Student: The target is a bacterial ABM domain-containing protein, with this sequence: MSTAAERKEQSEMTNFVLINPFEVPDEVGDDRFLEGWGRAADYMRSQRGFVGSRLHRAVSPDPRFRFVNVAEWASPQDFRAAVTSPEFRAMAAGTPPNHPALYEVVRVV

The starting design is a 77-residue minibinder: MTEDERRKEEILARMERAAEEAARRLAGASEEARQRFEAGAGELEFIYYGRNPPAEELERLLARFLALIDRLLRRMQ

Folding the sequences together gives this model.
Amino acid sequence: MSTAAERKEQSEMTNFVLINPFEVPDEVGDDRFLEGWGRAADYMRSQRGFVGSRLHRAVSPDPRFRFVNVAEWASPQDFRAAVTSPEFRAMAAGTPPNHPALYEVVRVV
Amino acid sequence: MTEDERRKEEILARMERAAEEAARRLAGASEEARQRFEAGAGELEFIYYGRNPPAEELERLLARFLALIDRLLRRMQ
Repeated sequence: MSTAAERKEQSEMTNFVLINPFEVPDEVGDDRFLEGWGRAADYMRSQRGFVGSRLHRAVSPDPRFRFVNVAEWASPQDFRAAVTSPEFRAMAAGTPPNHPALYEVVRVV
Repeated sequence: MTEDERRKEEILARMERAAEEAARRLAGASEEARQRFEAGAGELEFIYYGRNPPAEELERLLARFLALIDRLLRRMQ
């Protein structure tokens, strides 16, 4: 596993990232948000095509988006399957306002 | 069930019908076109099942998805 995964990682860039900024009101503390994100992350890490995720907290003062999640997926199809599954639908309700979209990398420096 | 909830169920049904039809018609499309279709559908479904916004916002998102489908199908011609 590690040898094949290492070759794949070295030979190709991550194809797709889901970038999801969250509008989290101040009355929703960091801990409550992080608990919900953690449940979603536990589900996502076992899904086909999920590569990994980084959750970012704003350093900028007075942000519109207090948190931004960047999740890497092997394909849009894998992403779609993960977010339409019965398991996702059962646990996802009540997610704070967010604006997800898939992106591909077009430049690296 | 509220009026907003009824509208959102109708919106999901419309989305599902449109996505099923588009998937059939895009079966011969380029991989790029199919990927854009899947991304658009998945994004709308992710928003619906997760954030579950008011029906007015979902209508706007559905309209954008339908426009995407139309553009992808035109590019096959």

How does it sit on the target?

Tutor: Its second helix forms the interface. Binder F46 rests among target L18, F79, V83, F88 and P100, a hydrophobic patch. Binder E38 and E45 form salt bridges with target R80, while binder E43 and R51 hydrogen-bond to the target backbone. All structures and outcomes here come from computation, not measurement.

Student: Does E45M in the binder cost us anything in binding?

Tutor: No cost; predicted binding holds. Glutamate touches target R80 and T84, whereas methionine keeps only T84, so this salt bridge to R80 appears dispensable. The parent sequence, our best so far, stays as it is.

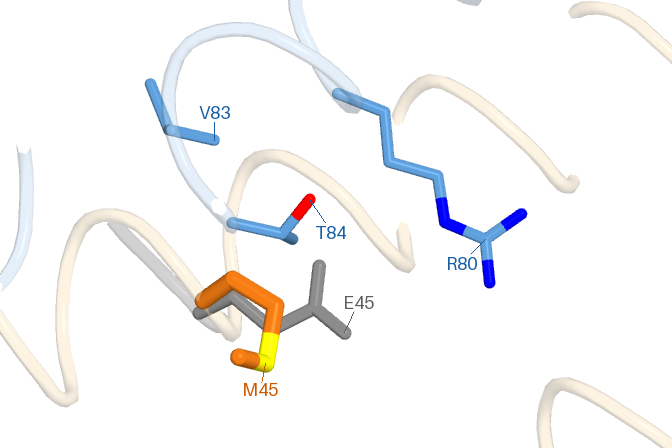
E45M beside target R80, V83 and T84, with the old side chain gray, the new one orange and target residues blue. Each close-up shows one of several predicted models, with close polar atoms joined by dashes; the text goes by what most predictions agree on, which may be fewer bonds.

Student: Is binding better after L12I, or not?

Tutor: Not better; it is predicted to be about the same. In the binder's first helix, neither leucine nor isoleucine makes a lasting target contact. We keep L12.

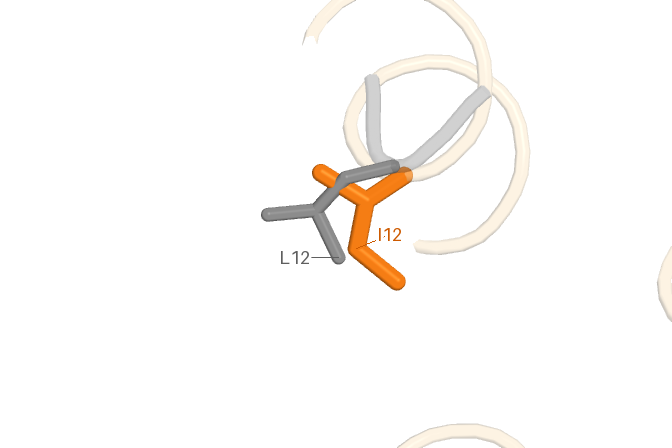
L12I, with no target residue near enough to draw.

Student: Would the Y49A variant be preferred over the parent sequence?

Tutor: Yes, it is predicted to bind better. Alanine still meets target F88 and R89 without the bulky ring. Target R89 gains salt bridges with binder E16 and E45, the latter giving up its bridge to target R80 and reaching target V83. Binder R51 loses touch with target P97. A smaller side chain may relieve crowding around R89. Y49A joins the parent sequence.

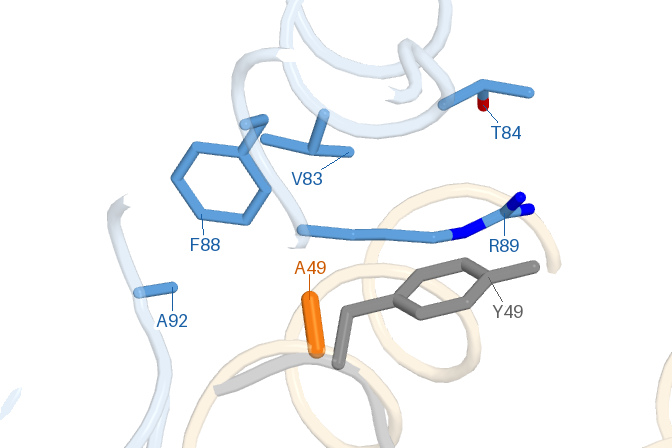
Y49A beside target V83, T84, F88, R89 and A92.

Student: I'm thinking about E16Q, E43R and A49Q together. Worth it?

Tutor: Probably not; binding is predicted to fall. Binder Q49 hydrogen-bonds to target R89, but both salt bridges to that arginine disappear. Binder R43 bonds to the backbone of target P100 instead of L102. Renewed bulk at 49 could be responsible, though the three effects cannot be separated.

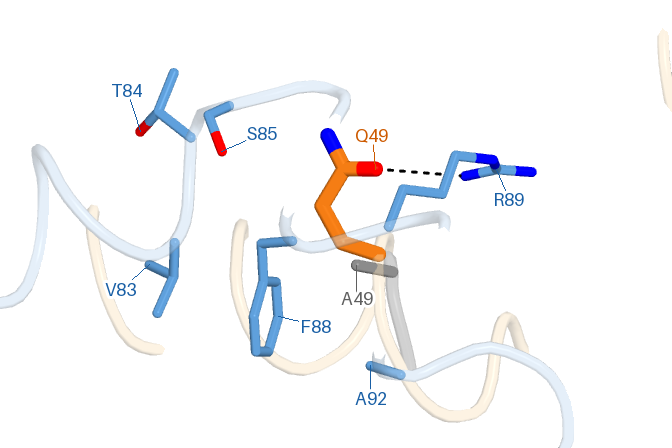
A49Q near target F88, R89 and A92.

Student: What is your best estimate: does E45V strengthen, weaken or preserve binding?

Tutor: Preserves it, by this prediction. Valine stays against target V83 but leaves T84, and target R89 loses its bridges to binder positions 45 and 16. That suggests those bridges are not the main benefit of Y49A. The parent sequence stands.

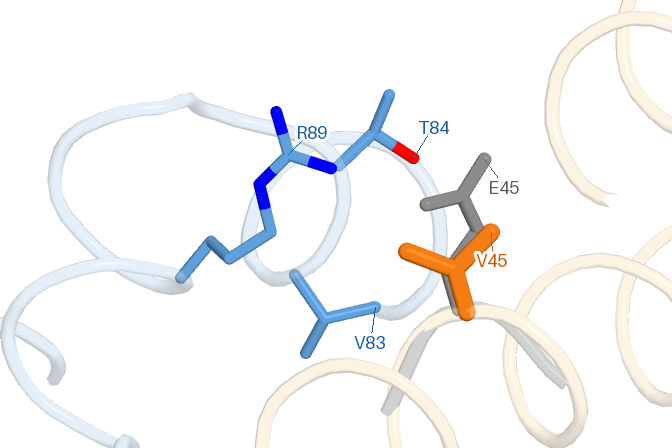
E45V beside target V83, T84 and R89.

Student: Do E43R and G50I cost us anything?

Tutor: Yes, predicted binding drops sharply. In the parent sequence, binder E43 bonds to the backbone of target L102, and binder G50 grazes target A92 and T95. The variant cannot be placed reliably, so there are no new contacts to interpret. Isoleucine might fit poorly where glycine sits, but E43R could also contribute.

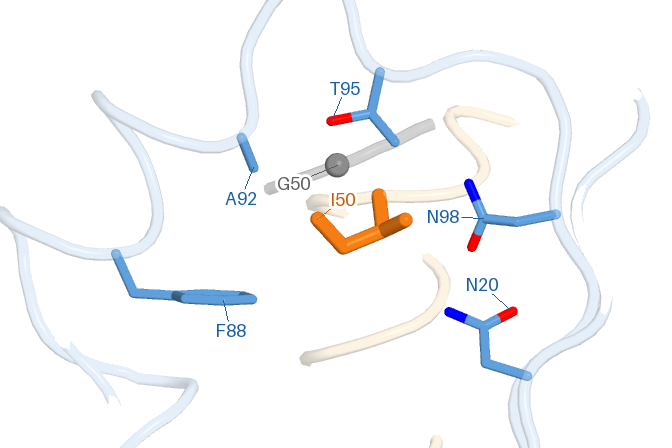
G50I with target N20, F88, A92, T95 and N98.

Student: Is binding better after E38K and E45Q, or not?

Tutor: It is predicted to be far worse. Binder K38 still lies against target P76 and Q77, and hydrogen-bonds to Q77, but the salt bridge to target R80 is gone. Binder Q45 keeps target V83 and T84 while losing the R89 bridge. Since position 45 tolerates other uncharged residues, I suspect the positive charge placed near R80.

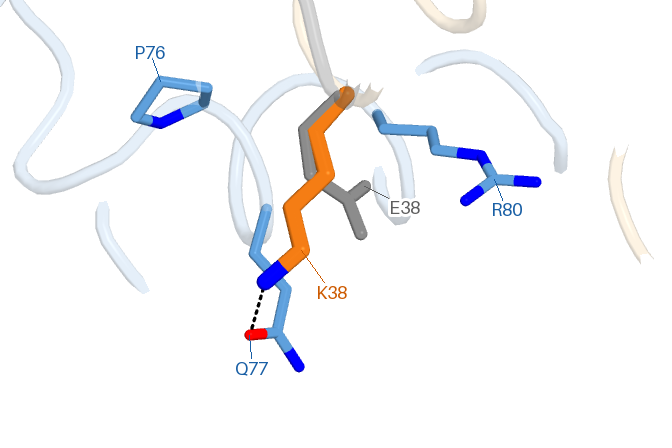
E38K beside target P76, Q77 and R80.

Student: Would a variant with E16I, A49V and R51K be preferred?

Tutor: No, the parent sequence is predicted to bind much better. Binder I16 cannot form a salt bridge with target R89, and binder Y48 loses its contact there too. Binder V49 adds bulk and reaches target A92, while binder K51 touches target N98 without arginine's backbone hydrogen bond. Any of these could matter.

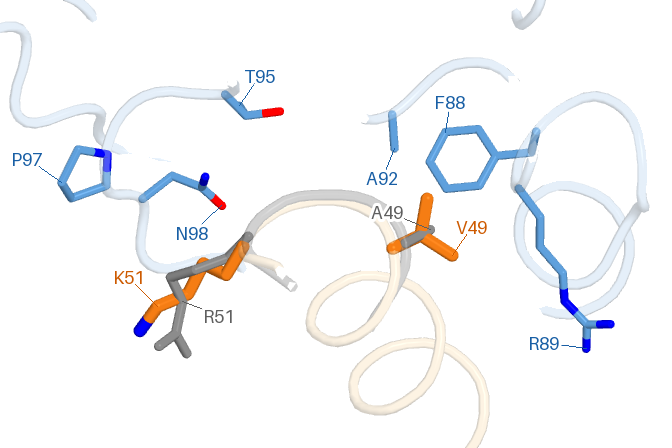
A49V and R51K with target F88, R89, A92 and N98.

Student: How about E43I with E45M? Worth it?

Tutor: Probably, yes. A gain in binding is predicted. Binder I43 trades the hydrogen bond to target L102 for contact with target F79 and P100, nonpolar partners for isoleucine, and retains A101. Binder M45 rests on target T84, and both R89 bridges go. E45M alone changes little in the starting design, which hints at I43, but the gain belongs to the pair. Both enter the parent sequence.

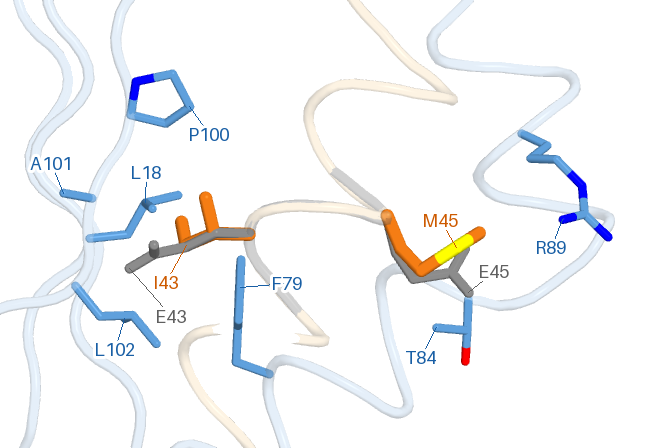
E43I and E45M with target F79, T84, R89, P100, A101 and L102.

Student: Would you estimate that R51N strengthens, weakens or preserves binding?

Tutor: Preserves it, as modelled. Asparagine loses arginine's contact with target P97, but keeps the hydrogen bond to the backbone of target N98 and adds another to that residue. The exchange seems even, and the parent sequence is unchanged.

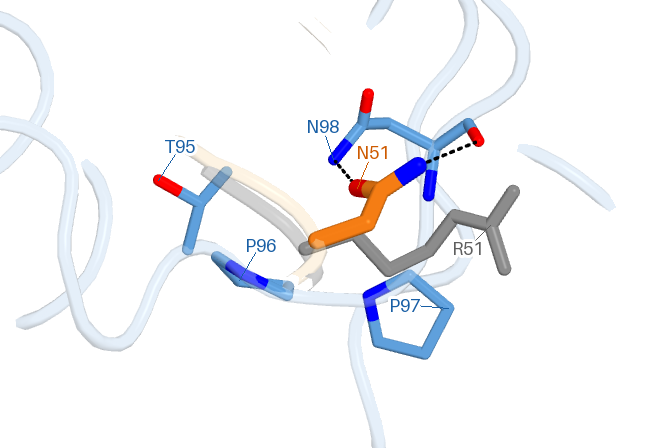
R51N beside target T95, P96, P97 and N98.

Student: Does combining L12I, G50T and R51N cost us anything?

Tutor: No, it gains predicted binding. Where glycine only brushes target residues 92 to 95, binder T50 settles against target F88 and T95 and hydrogen-bonds to N98. Binder N51 also bonds to N98, binder I12 makes no stable contact, and binder F37 leaves target R80. Threonine offers both a methyl for packing and a hydroxyl that isoleucine lacks. It is the likeliest contributor, since the other two replacements each change little alone, though it is not isolated. All three are carried forward.

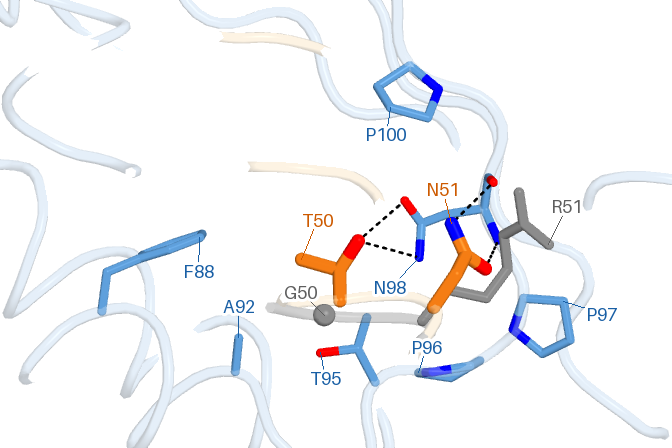
G50T and R51N with target F88, T95, P97 and N98.

Student: Is binding better after Q35N, or not?

Tutor: Not better; essentially unchanged in the prediction. The shorter amide keeps target P76 but no longer reaches F16, so that contact seems to matter little. We keep Q35.

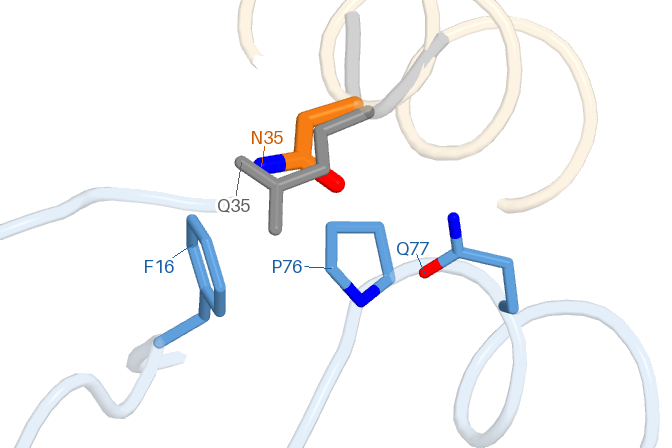
Q35N beside target F16, P76 and Q77.

Student: Would E31Q, A41P and I43L together be preferred over the parent sequence?

Tutor: No, the parent sequence is expected to bind better. Binder Q31 loses a faint contact with target Q77, binder L43 misses target F79, and binder N51 fits less closely against target N98. Binder P41 still touches target R80, but proline lacks the backbone hydrogen-bond donor a helix uses and may distort the second helix. The blame cannot be assigned to one replacement.

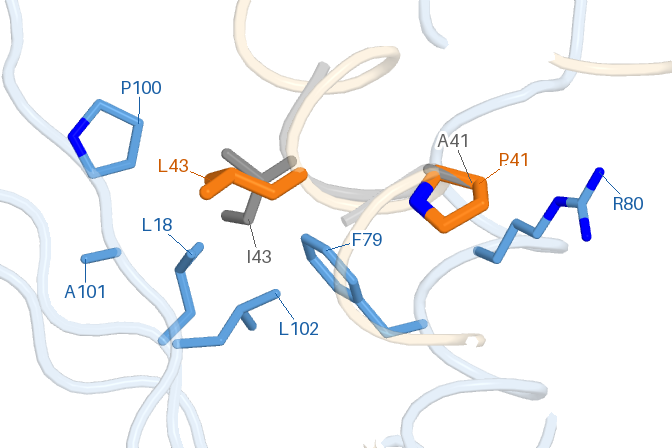
I43L and A41P with target F79, R80, P100 and A101.

Student: I'm thinking about E31Q, E38D and F46V. Worth it?

Tutor: Not for binding; no real change is expected. Binder Q31 again loses target Q77, but binder D38 preserves the salt bridge with target R80. Binder V46 keeps the hydrophobic patch except for target L18. Binder T50 loses target F88, while binder F37 and M45 gain target R80 and V83, respectively. Conserving charge at 38 and nonpolar character at 46 may be enough. None is adopted.

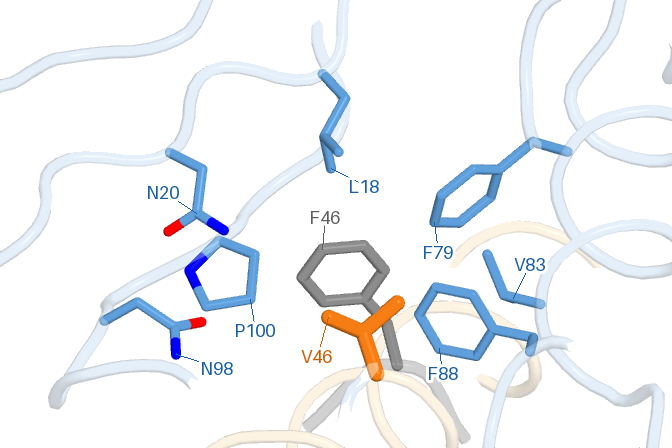
F46V among target L18, F79, V83, F88 and P100.

Student: What is your estimate for M45I: stronger, weaker or preserved binding?

Tutor: Preserved, by this prediction. Isoleucine sits against target V83 and T84, which methionine now only skims. Binder A39 gains target P76, while binder A49 loses target R89. With no clear benefit, M45 stays.

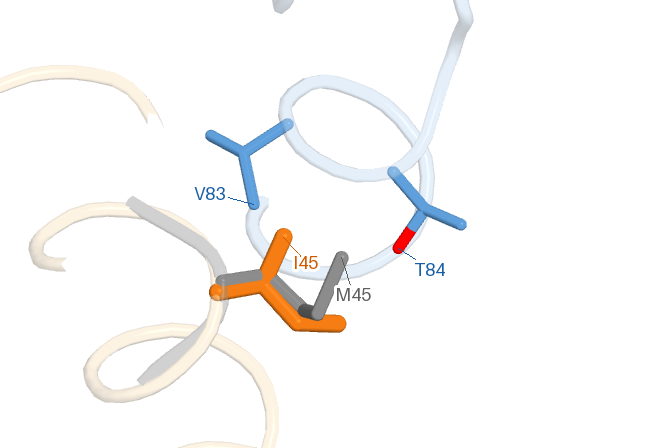
M45I beside target V83 and T84.

Student: Do R34H and I43E cost us anything?

Tutor: No cost; computed binding holds. Neither residue at binder position 34 engages the target steadily. Binder E43 gives up target F79 and P100 but recovers the backbone bond to L102, and binder N51 loses some packing against target N98. So isoleucine is not essential here, and the contacts do not fully explain the earlier gain from E43I with E45M. The parent sequence stands.

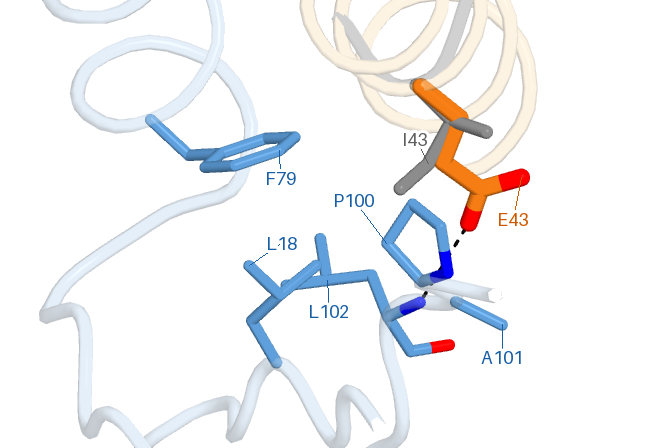
I43E beside target L18, F79, P100, A101 and L102.

Student: Which design comes out best overall?

Tutor: The one carrying L12I, E43I, E45M, Y49A, G50T and R51N. It is predicted to bind far better than the start, with a confidently modelled interface. Its sequence is: MTEDERRKEEIIARMERAAEEAARRLAGASEEARQRFEAGAGILMFIYATNNPPAEELERLLARFLALIDRLLRRMQ

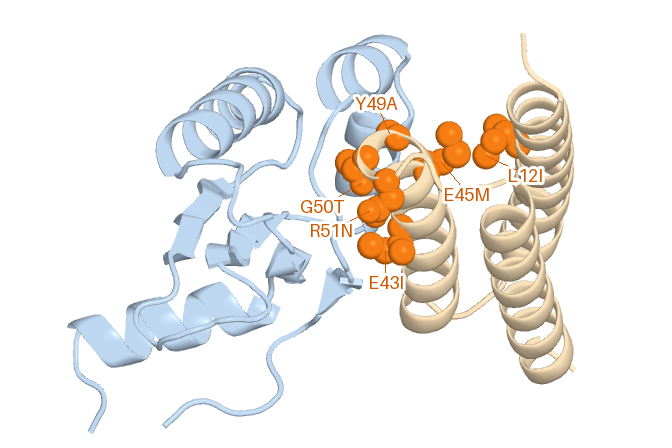
The final complex, with the target pale blue, the binder pale orange and side chains that differ from the start as orange spheres.

Student: What does this target want from a binder?

Tutor: The predictions favor a helix with a nonpolar residue at 46, phenylalanine or valine, against target F79, V83, F88 and P100, and an acidic residue at 38 facing target R80. They favor small alanine at binder 49 beside target F88 and R89, the one gain traced to a single replacement. Threonine at binder 50 and asparagine or arginine at 51 supply hydrogen bonds to target N98. Binder 43 accepts isoleucine or glutamate, and 45 is permissive.

They argue against lysine at binder 38, proline at 41, arginine at 43, larger residues at 49 and isoleucine at 50, although, apart from tyrosine at 49, these warnings all come from variants with several replacements.